# Side-chain requirements for an antibody Fv modelled against an S24 family peptidase

Target, an S24 family peptidase: MLPEVPSYVRGGSSDDSVVTEASIATYNSKMQDYTLVDCYQVFASAGFGATVSEELKTEPMAFRTEWLKKEGLSPERLAVIRAKGDSMEPTISNNDIILVNLCNGDALRDGLYVLRIGDSLLVKRLQFDVLGGIKVISDNPGYETQVVTKDQRADVHIVGRVAWAGKKF

Starting antibody Fv: VH: EVQLVQSGAEVKKPGASVKVSCKASGYTFGSTHMHWVRQAPGQGLEWIGGINPSSGETIYRRKFQGRVTMTADTSTSTVYMELSSLRSEDTAVYYCARQSNYFLLYWGQGTLVTVSS VL: DVQVTQSPSSLSASVGDRVTITCRSSQSLLDFFLITPLSWYLHKPGKAPQLLIYEASTRLSGVPDRFSGSGSGTDFTLTISSLQPEDFATYYCMQFYDGPITFGQGTKVEIK

Predicted complex (target, then binder):
Amino acid sequence: MLPEVPSYVRGGSSDDSVVTEASIATYNSKMQDYTLVDCYQVFASAGFGATVSEELKTEPMAFRTEWLKKEGLSPERLAVIRAKGDSMEPTISNNDIILVNLCNGDALRDGLYVLRIGDSLLVKRLQFDVLGGIKVISDNPGYETQVVTKDQRADVHIVGRVAWAGKKF
Amino acid sequence: EVQLVQSGAEVKKPGASVKVSCKASGYTFGSTHMHWVRQAPGQGLEWIGGINPSSGETIYRRKFQGRVTMTADTSTSTVYMELSSLRSEDTAVYYCARQSNYFLLYWGQGTLVTVSS
Amino acid sequence: DVQVTQSPSSLSASVGDRVTITCRSSQSLLDFFLITPLSWYLHKPGKAPQLLIYEASTRLSGVPDRFSGSGSGTDFTLTISSLQPEDFATYYCMQFYDGPITFGQGTKVEIK
């Protein structure tokens, strides 16, 4: 295996220090223990297209690769989103960091999910019924449960299942 | 139930303008975007443009820029498309379609616009 | 601007045949975080277009299961597993990746 240009070092940056072959090999060995997961701005509107520009991404978060494997999480199917609002209190609070296991609309079991409805990206508890409907539940009792009927299902995009959340104080 | 009901057929002469309406019901007007698509005889579907009814923001296919204007009236839940400087090749059926996420789920019944001398 | 090109432009098939229509994008419609913005429509003369498949592979509720969509990146496919008499129509793929929506040129399916 050849040493690869590390994902950590960028050409052309004035802040880059001199990088030796030994330094690159050590960096690559340590980075094999960690997976970088892209973070996204939650409140970005869909607009007139599905284009995801570099401005929508923020600094990635690193997770231990072994931990992800233990949890059954595939690195290529993960994203990090910051929660907004209080509809899932006390389960998820405003500004909590959410690790999402992307399912691209293939949700088949009850749980916590990230949804897109219209221009809004939401975190909710879903219950699926046998007739194809979905109950969309806010854990905060101040919010009313909504029902998405089978005919309304196409207006709701299920982005992924919440795998982990971290609170920010 | 979501419904999009369009204005009736129009016959116009070259150089005139046409304004087609699309009245929406069964959902919160302005919660998503409205698009206009046409089909000329013997041709495929052609997207003309779209409007965000809540903000008035529009995007037009480059081919129609300068000739098309889309507007929305929230008090009547109606979107309009006006096409000016009509030519015979503008003869087509014009559809409004409501965006759901990134596809067009609900369609109006279509409005035939005929441009003839 | 993103263009999508369909193949074939037309085809003739018998009831019961498997029909495959392809849609190729001029640039990758990457499966971005939230969306794969490719959809398939059926259009019959005198009627509004009807959505069949959204997000490349998701069948709209009420669409018969003989219709399926697949693909990612630049190459997408609509398959009709057993063609029925009511399936003669023109089929369109549509991309909504970049703000200007574009449709494929259409594929006319004729029953022999």

The site spans a target loop from G47 to V52, a helical segment carrying A154 and D155, and a largely hydrophobic strand surface that includes A79, I81, L102 and V159. Initially, heavy CDRs 1 and 2 surround target F48, light CDR3 pairs with the loop backbone, heavy CDR3 reaches the helix, and light CDR1 covers the strands.

All structures and outcomes described here are computed predictions, and none has been measured. Antibody residues are marked heavy or light, and unmarked residues belong to the target. Numbering is sequential along each chain. Each mutant is compared with its parent, the best design so far.

## 1. Heavy N101L and light L34K

With heavy N101L and light L34K, predicted affinity decreases sharply. In the parent, heavy N101 hydrogen-bonds to the A154 backbone, while light L34 only grazes N104. A leucine side chain cannot make that bond, which may explain the loss, but the mutant has no reliable pose to inspect.

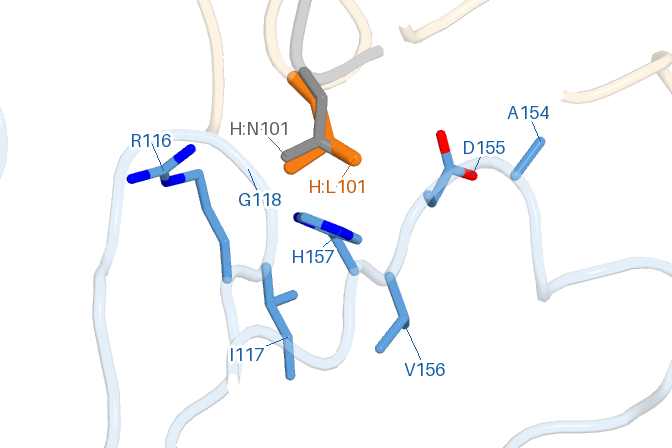
Heavy N101L near target A154, D155 and H157, with the old side chain gray, the new one orange and target residues blue. Here and below, any dashes link polar atoms that lie close in one sampled model; the description keeps to bonds found in a majority of the models.

## 2. Heavy N101L and light Y97L

Pairing heavy N101L with light Y97L also causes a large decrease in predicted affinity. The binding mode is again uncertain. Light Y97 bonds to A50 and T51 through its backbone, which leucine could equally supply, so suspicion falls on the edit shared with mutant 1, although it is never tested alone.

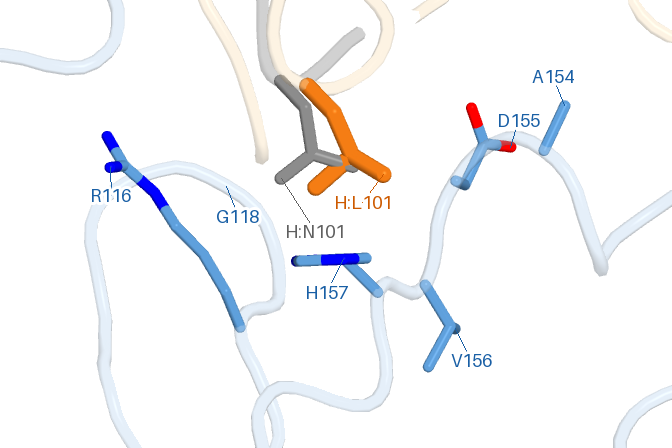
Heavy N101L beside target R116, A154 and D155.

## 3. Heavy H33K and F103H, light F32Q and Y97L

Combining heavy H33K and F103H with light F32Q and Y97L increases predicted affinity, and this mutant becomes the parent. Heavy K33 keeps the contact with F48 while adding a salt bridge to D119 and a hydrogen bond to the G47 backbone. Heavy H103 bonds to the backbone of A154, where phenylalanine only made nonpolar contact.

Light F32 simply rested against V52, whereas light Q32 contacts Y40, T51 and V52 and bonds to the A50 and V52 backbone. An amide, being both donor and acceptor, plausibly suits this accessible main chain. Light L97 preserves the existing backbone bonds. Elsewhere, heavy Q99 gains a bond to the F48 backbone, and light L34 meets R77. No single edit can be credited.

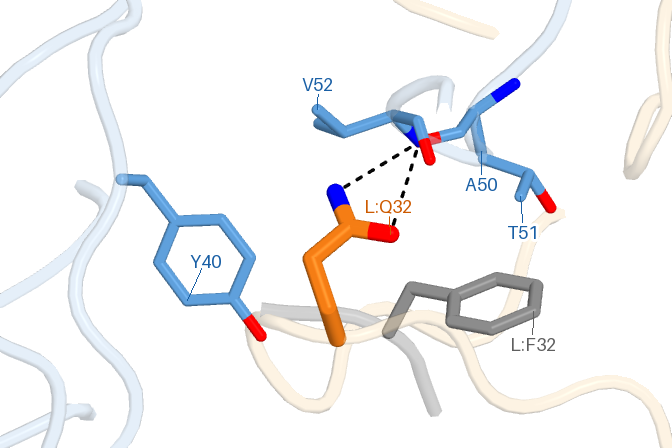
Light F32Q with target Y40, A50, T51 and V52.

## 4. Heavy K33H and H103F, light I35Y and L97Y

Heavy K33H and H103F, together with light I35Y and L97Y, leave predicted affinity about the same, so the parent stays. The heavy reversions remove the polar links to G47, D119 and A154, and the bond from light E55 to H157 is among further losses. New packing by light Y35 on A50 and light Y97 on T51 may compensate. Alternatively, the retained light Q32 may account for much of the earlier gain.

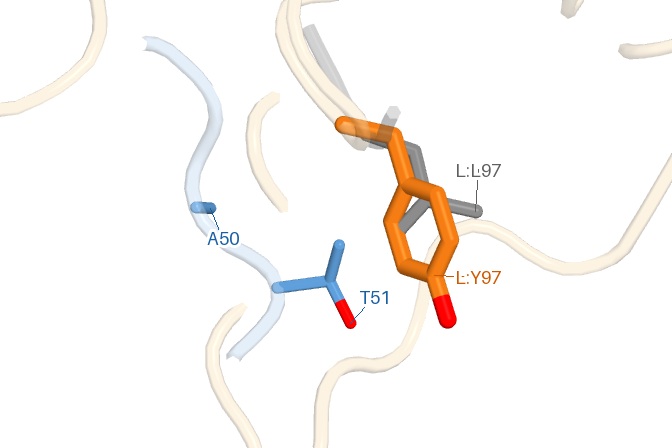
Light L97Y alongside target A50 and T51.

## 5. Heavy I59W and light F33D

Heavy I59W with light F33D decreases predicted affinity greatly. The parent's light F33 sits among Y40, A79, I81, L102, L121 and V159. Aspartate gives up these contacts for a salt bridge with R116, and the pose shifts, while heavy W59 still meets F48. A charged group probably suits this hydrophobic patch poorly, and the new ion pair does not appear to compensate.

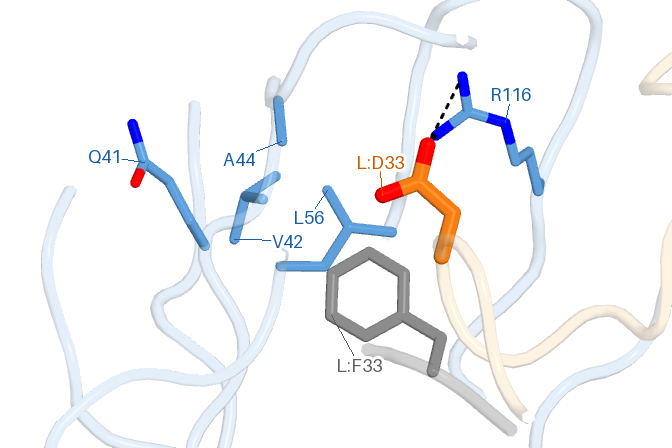
Light F33D near target V42, A44 and R116, with the old binder superimposed on the new pose.

## 6. Heavy Y102F and light F33M

When heavy Y102F accompanies light F33M, predicted affinity decreases. Heavy F102 still lies against G49, A50 and R116 but lacks the hydroxyl to bond with R116. Light M33 retains only Y40 from the hydrophobic patch, suggesting that a flexible nonpolar chain cannot replace the broad ring.

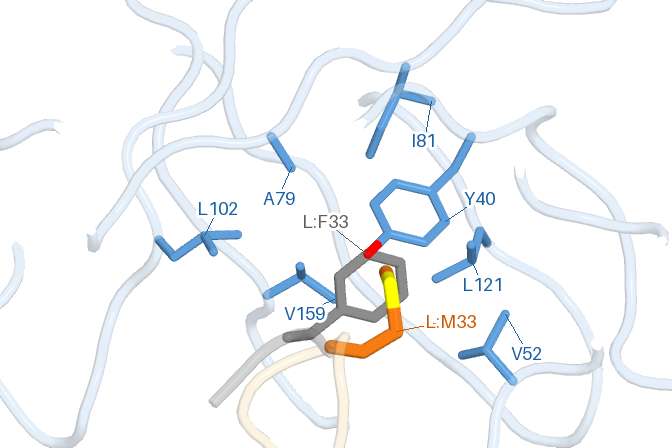
Light F33M amid target Y40, A79, I81, L102, L121 and V159.

## 7. Heavy S100V and Y102F, light P37I and F96Y

The edits heavy S100V and Y102F plus light P37I and F96Y have little net effect on predicted affinity and are not kept. Both light substitutions preserve their loop contacts. Heavy V100 and heavy F102 lose hydrogen bonds to D155 and R116, respectively, and the salt bridge from heavy R98 to D155 disappears. Tolerance of heavy Y102F here points to light F33M as the likelier liability in mutant 6.

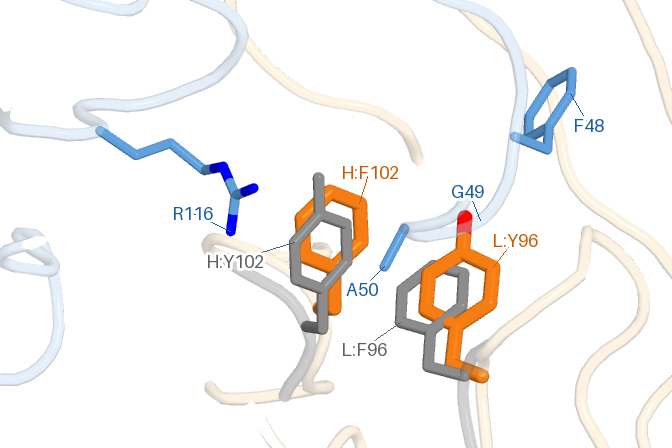
Heavy Y102F and light F96Y around target F48, G49, A50 and R116.

## 8. Heavy E57T, T58Q and S100L, light G99Y

Introducing heavy E57T, T58Q and S100L with light G99Y produces a steep decrease in predicted affinity. In the parent, heavy E57 contacts F48, heavy S100 bonds to D155, and heavy T58 and light G99 just brush the target loop. Replacing glycine with tyrosine could crowd that loop or distort light CDR3, but without a dependable pose the cause is unresolved.

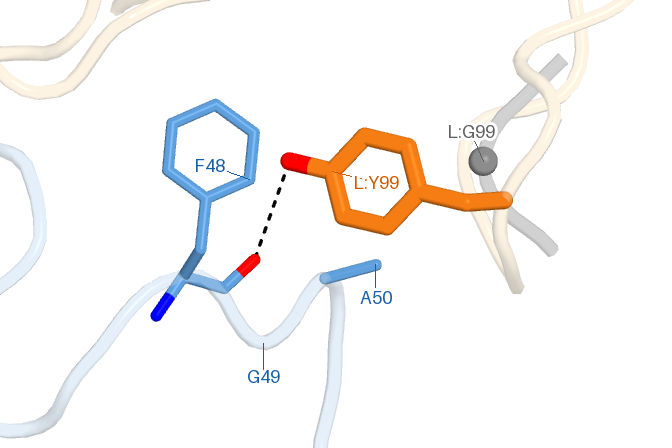
Light G99Y next to target F48, G49 and A50.

## 9. Heavy E57F and light F33S

For heavy E57F with light F33S, predicted affinity decreases substantially. The mutant cannot be placed on the target with confidence. Serine is too small and polar to cover the patch occupied by light F33, which fits the other replacements there, although an effect of heavy F57 near F48 cannot be excluded.

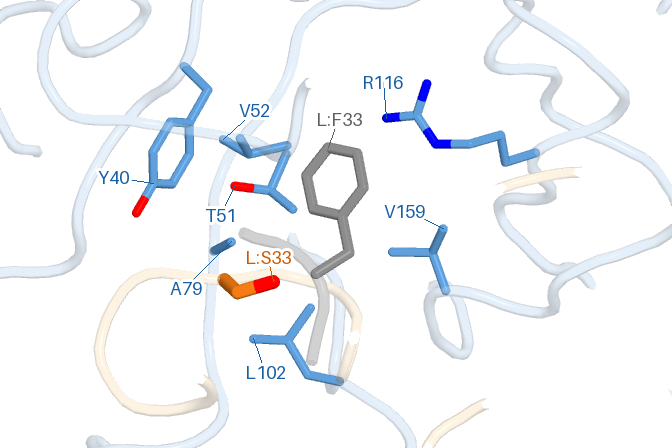
Light F33S with target Y40, A79, L102 and V159.

## 10. Light I35V and F96N

Light I35V and light F96N together increase predicted affinity, giving a new parent. Light V35 maintains the H157 contact with a smaller side chain. Light N96 exchanges aromatic packing on F48 and G49 for a hydrogen bond to the F48 backbone, while keeping its main-chain bond to A50. An amide may again suit the loop, though the two edits are not separated.

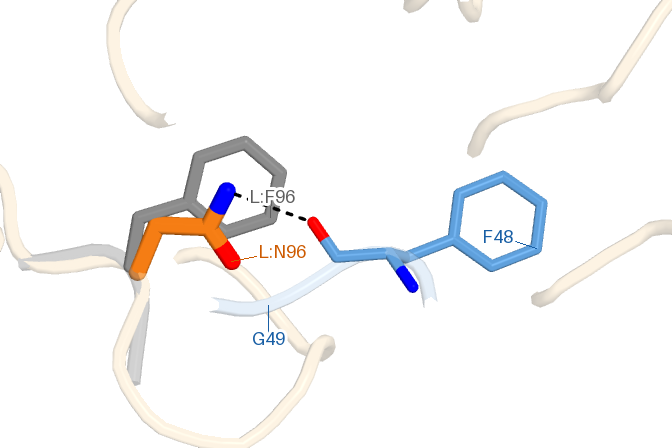
Light F96N beside target F48 and G49.

## 11. Heavy S31T, G50I and Y102W, light P37W

After heavy S31T, G50I and Y102W and light P37W are introduced, predicted affinity decreases markedly. Heavy W102 spreads along G47 to A50 and bonds to D119 instead of R116, and light W37 still touches A50. However, heavy T31 loses a backbone bond to D119, heavy K33 and E57 leave F48, and heavy N101 loses its bond to A154. The added bulk seems to displace established contacts.

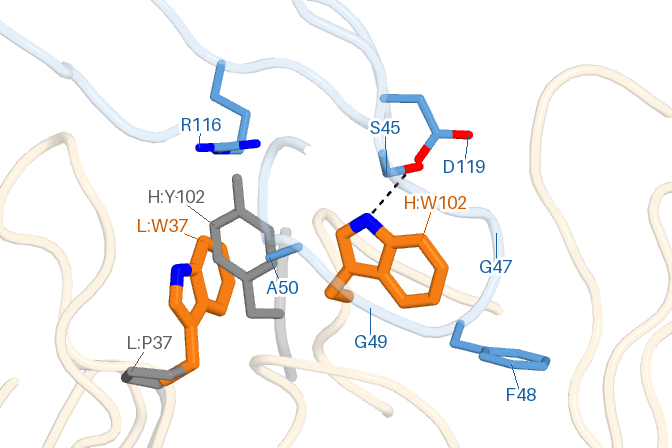
Heavy Y102W and light P37W with target G47 to A50, R116 and D119.

## 12. Heavy I51L and light L97Y

With heavy I51L and light L97Y, predicted affinity is essentially unchanged, and the parent is retained. Heavy position 51 remains marginal to F48. Light Y97 keeps the backbone bonds to A50 and T51 and adds packing on T51, while light D98 loses its bond to that residue. Light position 97 appears to act mainly through its backbone.

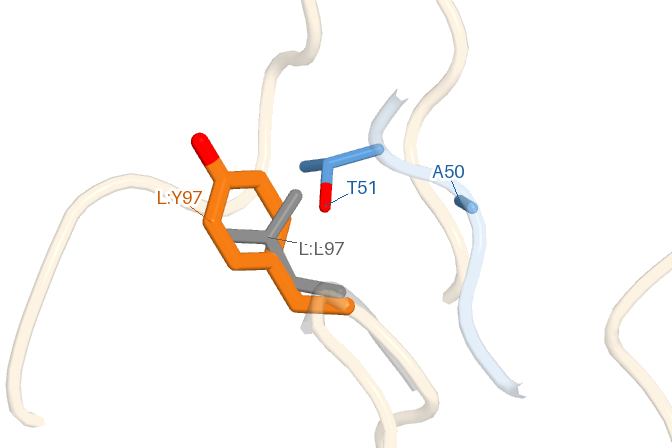
Light L97Y near target A50 and T51.

## 13. Light P37V and D98Q

Light P37V combined with light D98Q brings an increase in predicted affinity, and both edits are carried forward. Valine contacts A50 as proline did, while light Q98 gives up the hydrogen bond to T51 and scarcely reaches the loop. Light Q32 regains a bond to the A50 backbone that the immediate parent lacks, but light F33 and light S61 lose contact with V52 and K150, respectively. These changes do not clearly explain the gain.

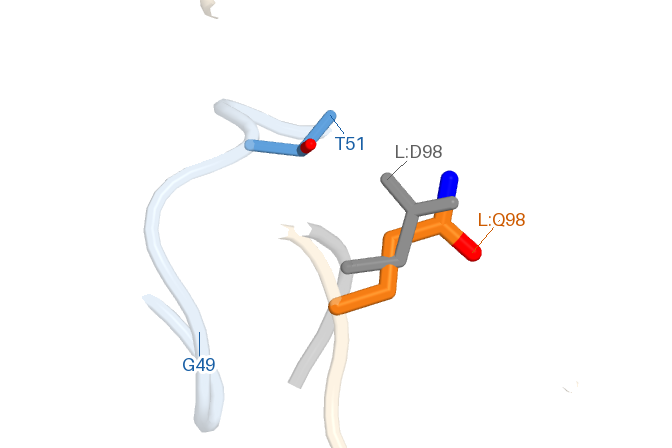
Light D98Q beside target G49 and T51.

## 14. Heavy S100R and H103Q

Heavy S100R and heavy H103Q strongly decrease predicted affinity, so the parent stands. Heavy R100 forms a salt bridge with D155, but heavy R98 and heavy Y106 lose their own bonds to that carboxylate. Heavy Q103 also fails to keep the histidine's bond to the A154 backbone. The arginine probably competes for an acid that already has partners.

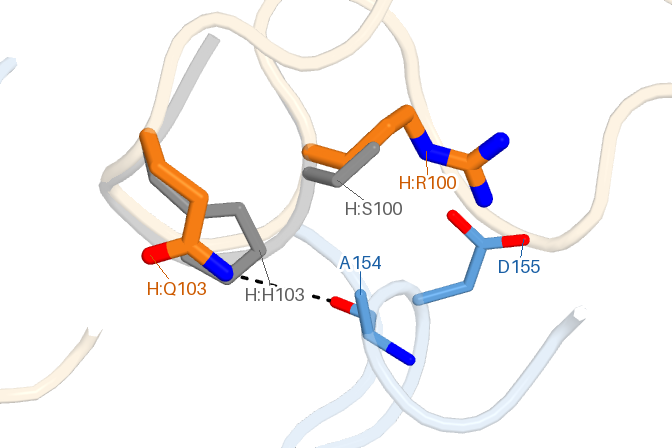
Heavy S100R and H103Q facing target A154 and D155.

## The resulting design and what the target favors

Mutant 13 is the best design overall, with a confidently modelled interface and a large increase in predicted affinity over the start. It carries heavy H33K and F103H, and light F32Q, I35V, P37V, F96N, Y97L and D98Q.

Final Fv: VH: EVQLVQSGAEVKKPGASVKVSCKASGYTFGSTKMHWVRQAPGQGLEWIGGINPSSGETIYRRKFQGRVTMTADTSTSTVYMELSSLRSEDTAVYYCARQSNYHLLYWGQGTLVTVSS VL: DVQVTQSPSSLSASVGDRVTITCRSSQSLLDQFLVTVLSWYLHKPGKAPQLLIYEASTRLSGVPDRFSGSGSGTDFTLTISSLQPEDFATYYCMQNLQGPITFGQGTKVEIK

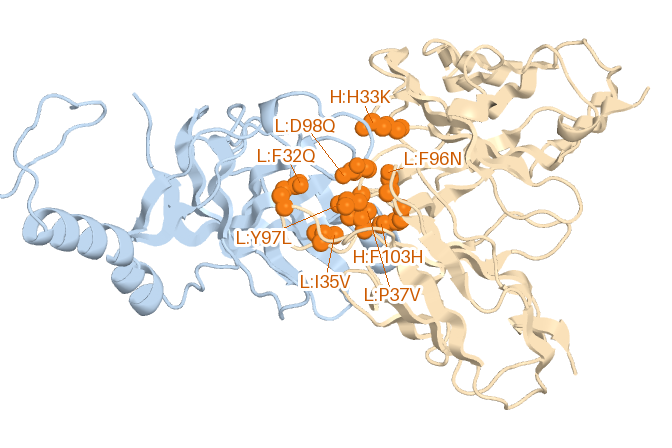
The final complex, with the target pale blue, the binder pale orange and side chains that differ from the start as orange spheres.

On the hydrophobic strand surface, the predictions favor phenylalanine at light 33. Every mutant replacing it loses predicted affinity, although each also carries another edit.

Along the target loop, they favor hydrogen bonds to the backbone, supplied by glutamine at light 32 and the main chain of light 96 and 97. Light 97 accepts leucine or tyrosine. Asparagine at light 96 and valines at light 35 and 37 belong to favorable combinations, though the bond from light N96 to F48 does not persist in the final model. Heavy K33, E57 and I59 enclose F48, with the lysine also pairing with D119.

At the helix, the predictions favor a compact polar residue, asparagine, at heavy 101 against the A154 backbone, with heavy R98, S100 and Y106 sharing D155. They argue against leucine at heavy 101, long side chains at heavy 100, several bulky additions around the loop at once, and new salt bridges gained at the expense of established contacts.